The target was an ATP synthase F1 complex delta/epsilon subunit N-terminal domain-containing protein from the Parcubacteria group.

Target sequence: MLRLIVAQVDKTLFEGEITQVTCPGEMGDLTVLSHHAPLVTPLRAGELKIVDHEGVETYIKVTGGILEVGSNTATILL

Starting nanobody (VHH), numbered sequentially along the chain: QVQLVESGGGSVQPGESLRLSCQASGRNVFFDAMAWYRQAPGKQRELVARITSGGRTKYGDSAWGRFTISRDNTRNTVYLQMTSLNVEDTAVYYCNGEEYISGRNPIYIYYWGRGTQVTVSS

Folding the sequences together gives this model.
């Protein structure tokens, strides 16, 4: 499982355990799973695709942001 | 987390009726719109009906005149009343919720349920 937080300044838009999140990276879409290597990367305009452990999907349209991947965590600041 | 849970699907004969329900649970969210989509085997997911928080509706071509969408904003629930069902209505029906967050960087969030199977066969 991967702990995901998607936030905008002082407001949390999504928080929970997920299986994967696909993000619009500068070099193309990247998918973060559990045990993903640490990274920090800017995001371009596009769409976040969030999939939980039951396969349920949530989509968040974004104009940009920063993705930070840590130890089984991912934080997206918009 | 927000979860959308569909119910009311099942097997019926042509000409019969079904009523689908979708309940939102988890974090309190205000849906600017809720909708039903469907996907038959080998086909793309298509809009069946959409209803805004203000009650304005839109229907897909396949649903026009036979299906009615309604919602209960206090229960965060959307309904689809289907009548005069035929074999072409066989599909997985998906609940969809739309959230718009205004601000300097407006955010659009789209939530999907797992779907409920509707099968129409003689």
């Amino acid at each position: 499982m991967l702990r995901l937080i998607v936030a905008q300044v002082d407001k949390t838009l999504f928080e929970g355990e997920i299986t994967q999140v696909t993000c619009p990276g500068e070099m193309g879409d990247l998918t973060v799973l559990s045990h993903h290597a640490p990274l920090v990367t800017p995001l371009r305009a596009g769409e976040l695709k969030i999939v939980d452990h039951e396969g349920v999907e949530t989509y968040i349209k974004v104009t940009g942001g920063i993705l930070e991947v840590g130890s089984n965590t991912a934080t997206i600041l918009l | 987390q927000v979860q959308l849970v569909e119910s009311g699907g099942g097997s019926v004969q042509p000409g019969e009726s079904l009523r689908l329900s979708c309940q939102a649970s988890g974090r309190n969210v205000f849906f600017d719109a809720m909708a039903w989509y469907r996907q038959a085997p080998g086909k793309q997911r298509e809009l069946v009906a959409r209803i805004t928080s203000g009650g304005r509706t839109k229907y897909g071509d396949s649903a026009w005149g036979r299906f009615t969408i309604s919602r209960d904003n206090t229960r965060n629930t959307v309904y689809l009343q289907m009548t005069s069902l035929n074999v072409e209505d066989t599909a997985v029906y998906y609940c969809n919720g739309e959230e718009y967050i205004s601000g300097r960087n407006p955010i659009y969030i789209y939530y999907w349920g797992r779907g409920t199977q509707v099968t129409v066969s003689s």

All structures and effects on binding described here were computed rather than measured, so they may be mistaken.

## Candidate 1: position 109

Swapping isoleucine 109 to asparagine, in the binder's CDR3 loop, was predicted to weaken binding greatly. Ile109 had rested against Ile60 in a target strand, and with asparagine there the nanobody could not be placed reliably on the target. A polar amide is costly to bury against a hydrocarbon side chain, which probably explained the loss. The starting design remained the parent sequence.

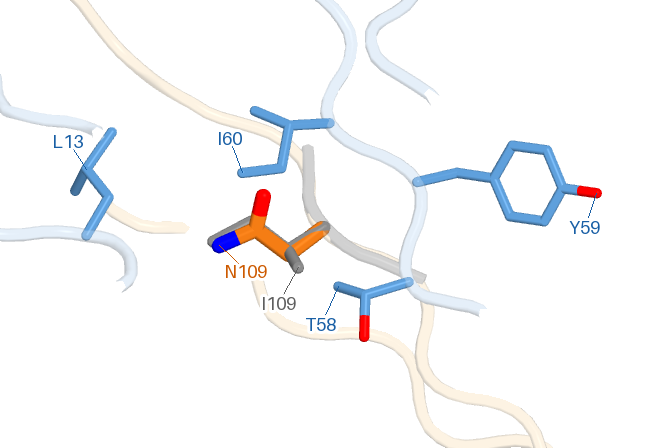
Isoleucine 109 (gray) to asparagine (orange), with the variant laid onto the earlier pose and target Leu13, Thr58, Tyr59 and Ile60 in blue. These views use one predicted model apiece and draw its polar contacts as dashes; the text counts only contacts that most of the models share.

## Candidate 2: position 108

Next door in CDR3, tyrosine 108 to isoleucine came out behind in the prediction. Tyr108 had both packed against target Lys61 and formed a backbone-to-backbone hydrogen bond with it. Isoleucine kept only the hydrogen bond, and binder Tyr110 also lost its packing on Lys61. Binder Arg114 gained a hydrogen bond to the backbone of target Glu54, but that apparently did not make up for the looser fit around the lysine.

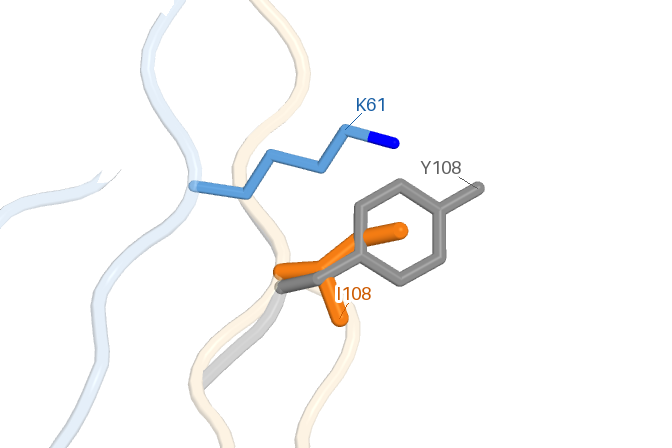
Tyrosine 108 to isoleucine, beside target Lys61.

## Candidate 3: position 108

Tyrosine 108 to leucine was also inferior to the parent sequence by the score. Leucine preserved both the backbone bond and the packing with target Lys61, so no missing contact accounted for the result. A flat ring may simply have offered the long lysine side chain a better surface than either branched aliphatic residue did.

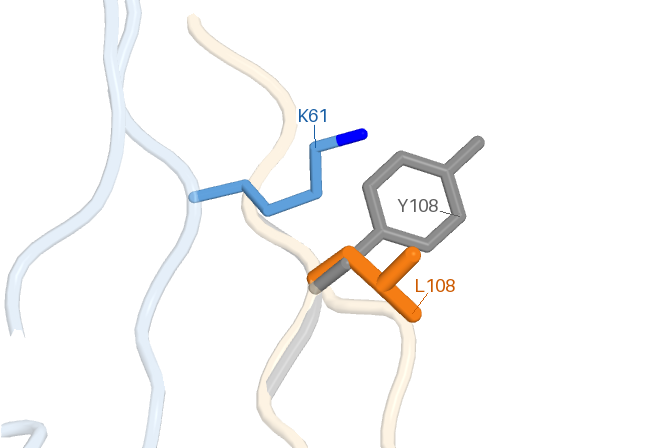
Tyrosine 108 to leucine, beside target Lys61.

## Candidate 4: position 107

Predicted affinity was higher after the CDR3 swap of isoleucine 107 to valine. Both residues lay against target Leu13, so the gain did not come with a new partner. Valine has the same beta branching with one carbon fewer, and it may have fitted a tight space more easily. Val107 was carried into the parent sequence.

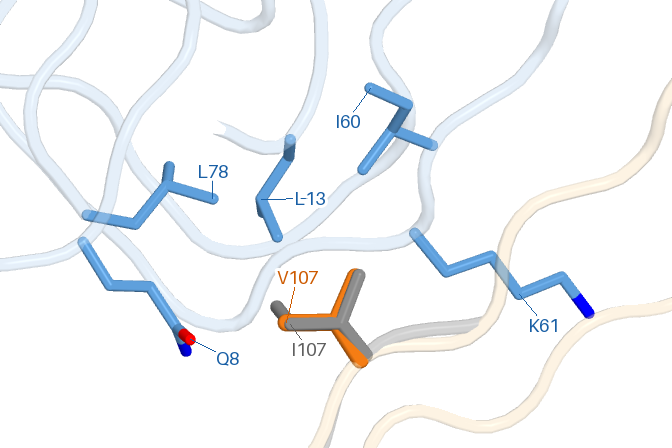
Isoleucine 107 to valine, among target Gln8, Leu13, Ile60, Lys61 and Leu78.

## Candidate 5: positions 105 and 110

Two CDR3 swaps came together, asparagine 105 to lysine and tyrosine 110 to arginine, and their predicted effect was positive. Lys105 retained the backbone hydrogen bond to target Gln8. Arg110 kept the tyrosine's backbone pairing and packing with target Tyr59, gave up its contact with target Lys61, and formed a salt bridge with target Glu47. Binder Tyr108 meanwhile regained the packing on Lys61 seen in the starting design.

The new charge pair was a plausible cause, although neither swap was tested alone. Both entered the parent sequence.

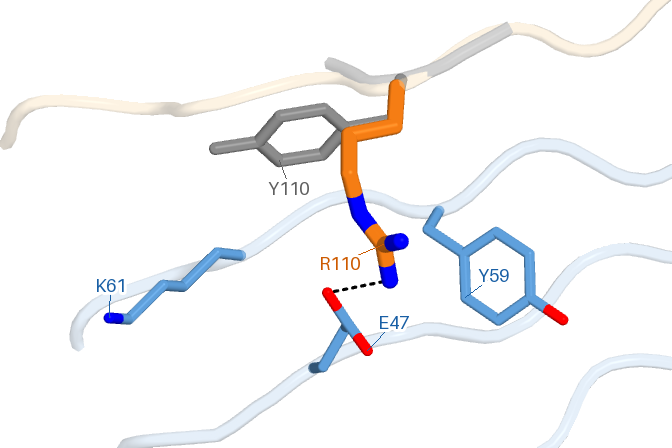
Tyrosine 110 to arginine, with target Glu47, Tyr59 and Lys61.

## Candidate 6: positions 108 and 109

Combining tyrosine 108 to tryptophan with isoleucine 109 to tryptophan left this candidate far behind in the prediction. The parent's residues had engaged target Lys61 and Ile60, respectively, whereas the variant gave no dependable bound arrangement. Two adjacent indole rings may have been too bulky to let CDR3 lie along the target strand, but their separate effects were unknown.

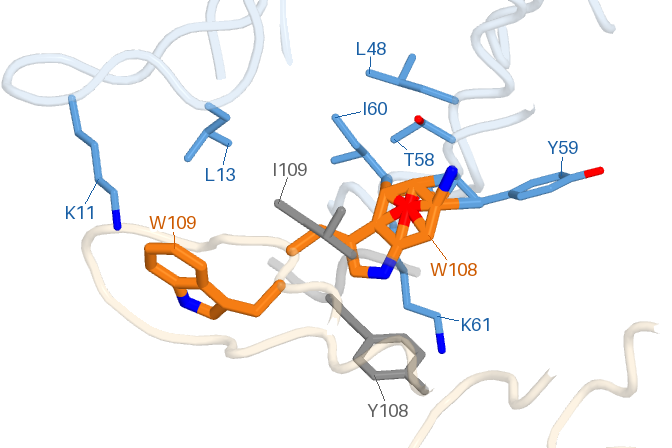
Tyrosine 108 and isoleucine 109 each to tryptophan, near target residues including Leu13, Tyr59, Ile60 and Lys61.

## Candidate 7: positions 27 and 101

Arginine 27 to asparagine in CDR1, together with isoleucine 101 to glycine in CDR3, gave much lower predicted affinity. Arg27 had sat near the like charge of target Lys11, and Ile101 had only grazed target Gln8, Lys11 and Leu13. Removing a repulsion might have been expected to help, yet the binder's placement became uncertain. Glycine could have made the loop too flexible, though a cost from the CDR1 swap could not be excluded.

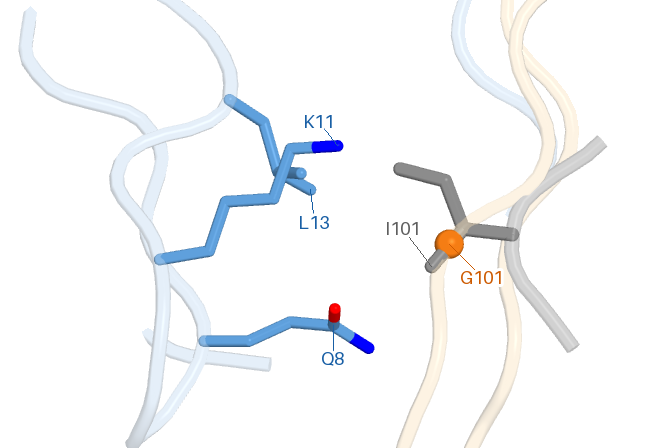
Isoleucine 101 to glycine, near target Gln8, Lys11 and Leu13.

## Candidate 8: position 111

At the end of CDR3, tyrosine 111 to proline had a negative predicted effect. The tyrosine had packed against target Thr58, while proline made only faint contact with Thr58 and neighboring Glu57. New packing of binder Ile109 on target Leu13, and of binder Arg114 on target Glu54, did not compensate. Losing the broad ring was a likely cause, and proline's restricted backbone is also generally a poor match for an extended strand.

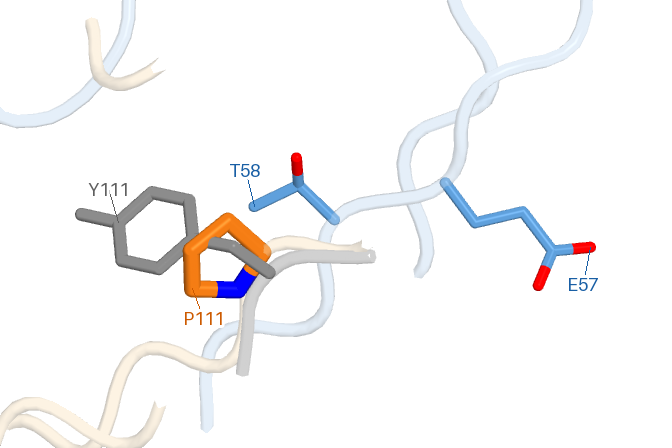
Tyrosine 111 to proline, opposite target Glu57 and Thr58.

## Candidate 9: positions 101 and 106

The CDR3 pair of isoleucine 101 to valine and proline 106 to threonine was far inferior by the score. Neither original residue had much contact: Ile101 brushed target Gln8, Lys11 and Leu13, and Pro106 brushed target Lys61 and Thr63. Even so, no trustworthy complex emerged for the variant. Such light contacts did not explain the drop. Proline might have been holding the loop in shape, but its role was not isolated.

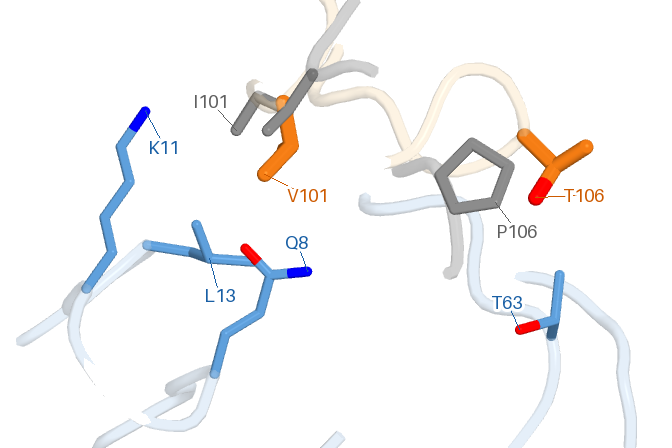
Isoleucine 101 to valine and proline 106 to threonine, with target Gln8, Lys11, Leu13 and Thr63.

## Candidate 10: position 108

Tyrosine 108 to phenylalanine was predicted to weaken binding sharply. Only a hydroxyl was removed, yet Phe108 lost both the backbone bond and the packing with target Lys61 and found no consistent partner. An aromatic ring alone therefore seemed insufficient. Taken with the isoleucine and leucine results, this suggested that tyrosine's polar tip mattered, although the parent's contacts did not show why.

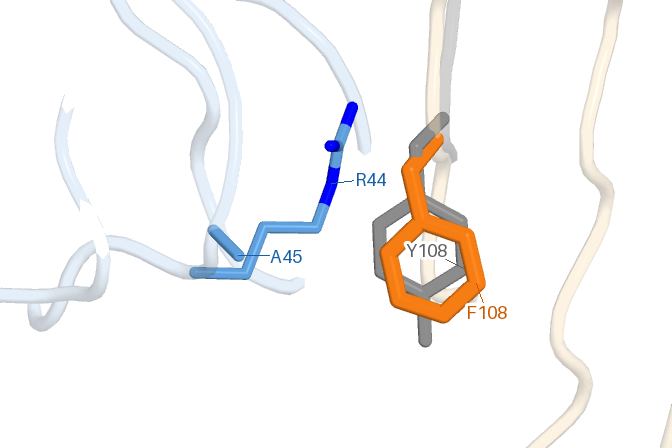
Tyrosine 108 to phenylalanine, with the old binder laid onto the new pose near target Arg44 and Ala45.

## Candidate 11: position 109

With isoleucine 109 to valine, predicted affinity was far lower. Valine still touched target Ile60, so the contacts gave little hint of so large a loss. The shorter side chain may have underfilled this hydrophobic spot. The same one-carbon trim had been favorable at binder position 107, which showed how much a conservative swap depended on its surroundings.

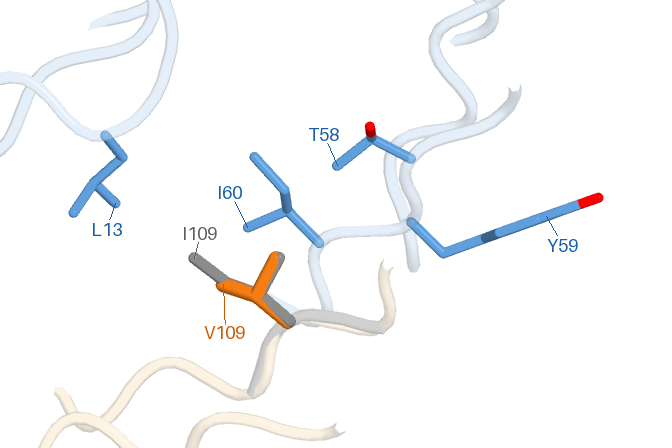
Isoleucine 109 to valine, against target Leu13, Thr58, Tyr59 and Ile60.

## Candidate 12: position 107

The predicted effect of valine 107 to leucine was strongly negative. The side chain's contact moved from target Leu13 to target Val62. Binder Lys105 lost its backbone bond to target Gln8, and binder Arg110 stopped packing against target Tyr59. In exchange, binder Ile101 settled against Leu13 and binder Tyr108 hydrogen-bonded to target Glu47. The longer, differently branched leucine seemed to have pushed the loop into a less favorable fit.

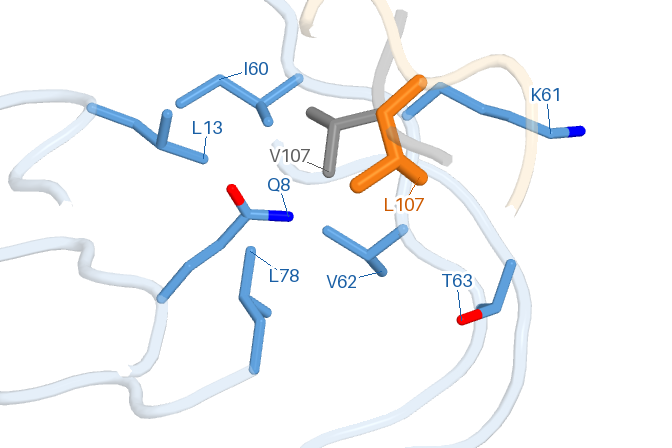
Valine 107 to leucine, among target residues including Gln8, Leu13, Ile60 and Val62.

## Candidate 13: position 101

Isoleucine 101 to threonine came out ahead in the prediction. Isoleucine had skimmed target Gln8, Lys11 and Leu13, and threonine stayed in light contact with the last two. Next door, binder Ser102 gained a backbone hydrogen bond to Lys11. A smaller, polar residue may have let the backbone settle closer. Glycine and valine had been tried here only alongside other swaps, so they offered no clean comparison. Thr101 joined the parent sequence.

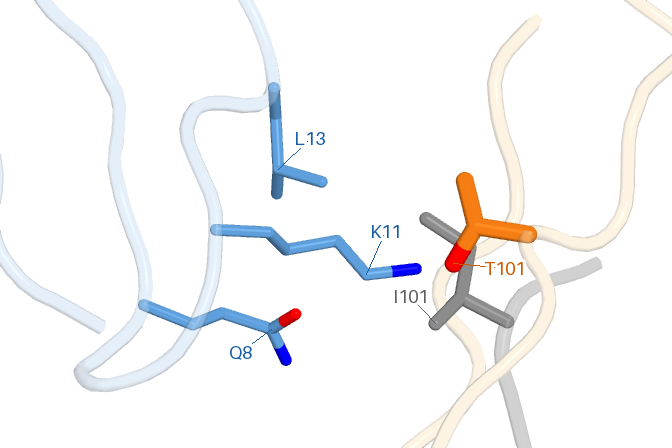
Isoleucine 101 to threonine, near target Gln8, Lys11 and Leu13.

## Candidate 14: position 111

Swapping tyrosine 111 to aspartate made the candidate greatly inferior by the score. Tyr111 had leaned on target Thr58, and with aspartate the nanobody had no convincing position on the target. As with proline, the ring's packing surface was gone. Aspartate also brought a negative charge toward a strand carrying target Glu57, which may explain why this loss was the larger one.

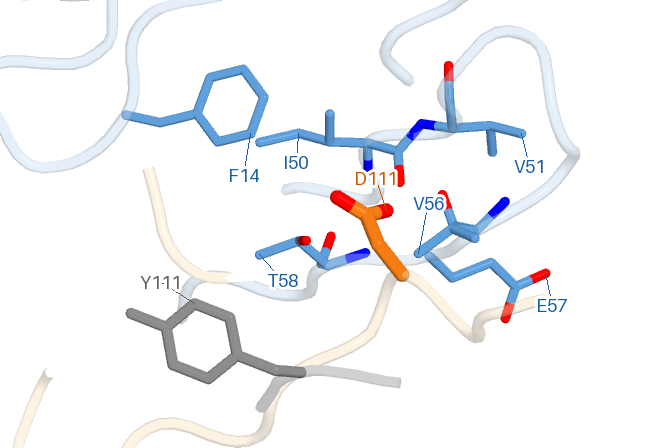
Tyrosine 111 to aspartate, with the variant laid onto the earlier pose near target residues including Phe14, Glu57 and Thr58.

## Candidate 15: positions 105 and 107

Lysine 105 to asparagine and valine 107 to isoleucine restored two starting residues, and predicted affinity was much lower. Asn105 kept the backbone bond to target Gln8, while Ile107 packed against Gln8 as well as target Leu13. More contact thus did not mean a better prediction. The result agreed with the preference for valine in candidate 4, though the share due to position 105 could not be separated.

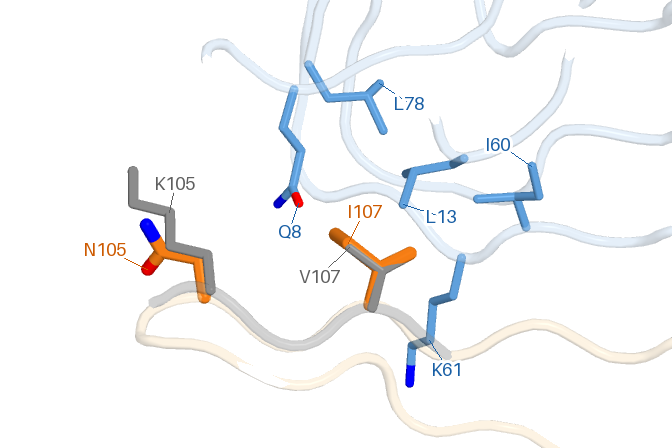
Valine 107 to isoleucine and lysine 105 to asparagine, with target Gln8, Leu13, Ile60, Lys61 and Leu78.

## Candidate 16: positions 104 and 105

Arginine 104 to glycine plus lysine 105 to histidine, both in CDR3, came out behind in the prediction. Position 104 had no lasting target contact before or after, and His105 maintained the backbone bond to target Gln8. The contacts therefore left the result unexplained. Reduced positive charge or a floppier loop could have contributed, and the parent sequence was kept.

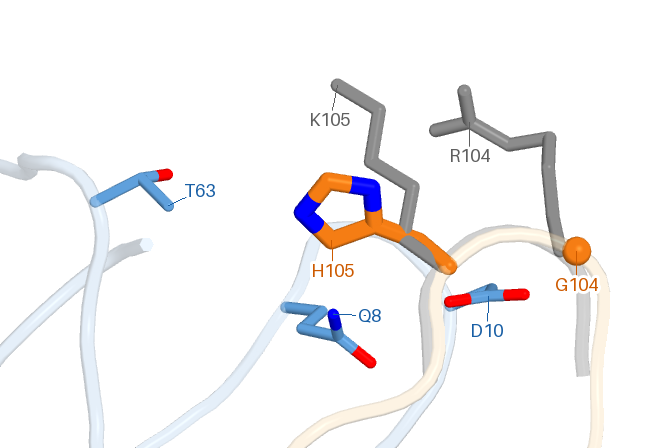
Lysine 105 to histidine and arginine 104 to glycine, near target Gln8, Asp10 and Thr63.

## What the predictions favored

The best design overall was candidate 13, which carried Thr101, Lys105, Val107 and Arg110. It was far superior to the starting nanobody by the score, and its interface was predicted with confidence.

Final sequence: QVQLVESGGGSVQPGESLRLSCQASGRNVFFDAMAWYRQAPGKQRELVARITSGGRTKYGDSAWGRFTISRDNTRNTVYLQMTSLNVEDTAVYYCNGEEYTSGRKPVYIRYWGRGTQVTVSS

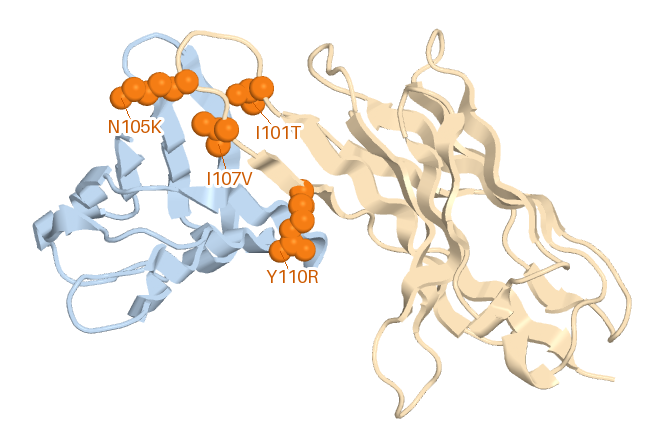
The final complex, with the target in pale blue, the binder in pale orange and the side chains that differ from the start as orange spheres.

The predictions favored a binder that paired with the target like an extra beta strand, with binder Tyr108, Arg110 and framework Trp112 bonded backbone to backbone with target Lys61, Tyr59 and Glu57, respectively. Side-chain preferences along this stretch were narrow: a small valine at 107 against target Leu13, tyrosine at 108 against Lys61, isoleucine at 109 against target Ile60, and a tyrosine ring at 111 against target Thr58.

Around that core, the favored design used polar and basic residues. Its Arg110 and framework Arg114 formed salt bridges with target Glu47 and Glu54, and its Ser102 and Lys105 made backbone bonds to target Lys11 and Gln8, with threonine preferred over isoleucine at 101. Binder Gln1 also engaged target Phe14 and Glu15, although no framework position was varied.

The predictions argued against resizing the side chain at 109 or making it polar, going larger than valine at 107, replacing Tyr108 even with phenylalanine, and putting proline or aspartate at 111. More tentatively, since these came only in paired swaps, they also disfavored adding glycine to CDR3 or removing Pro106.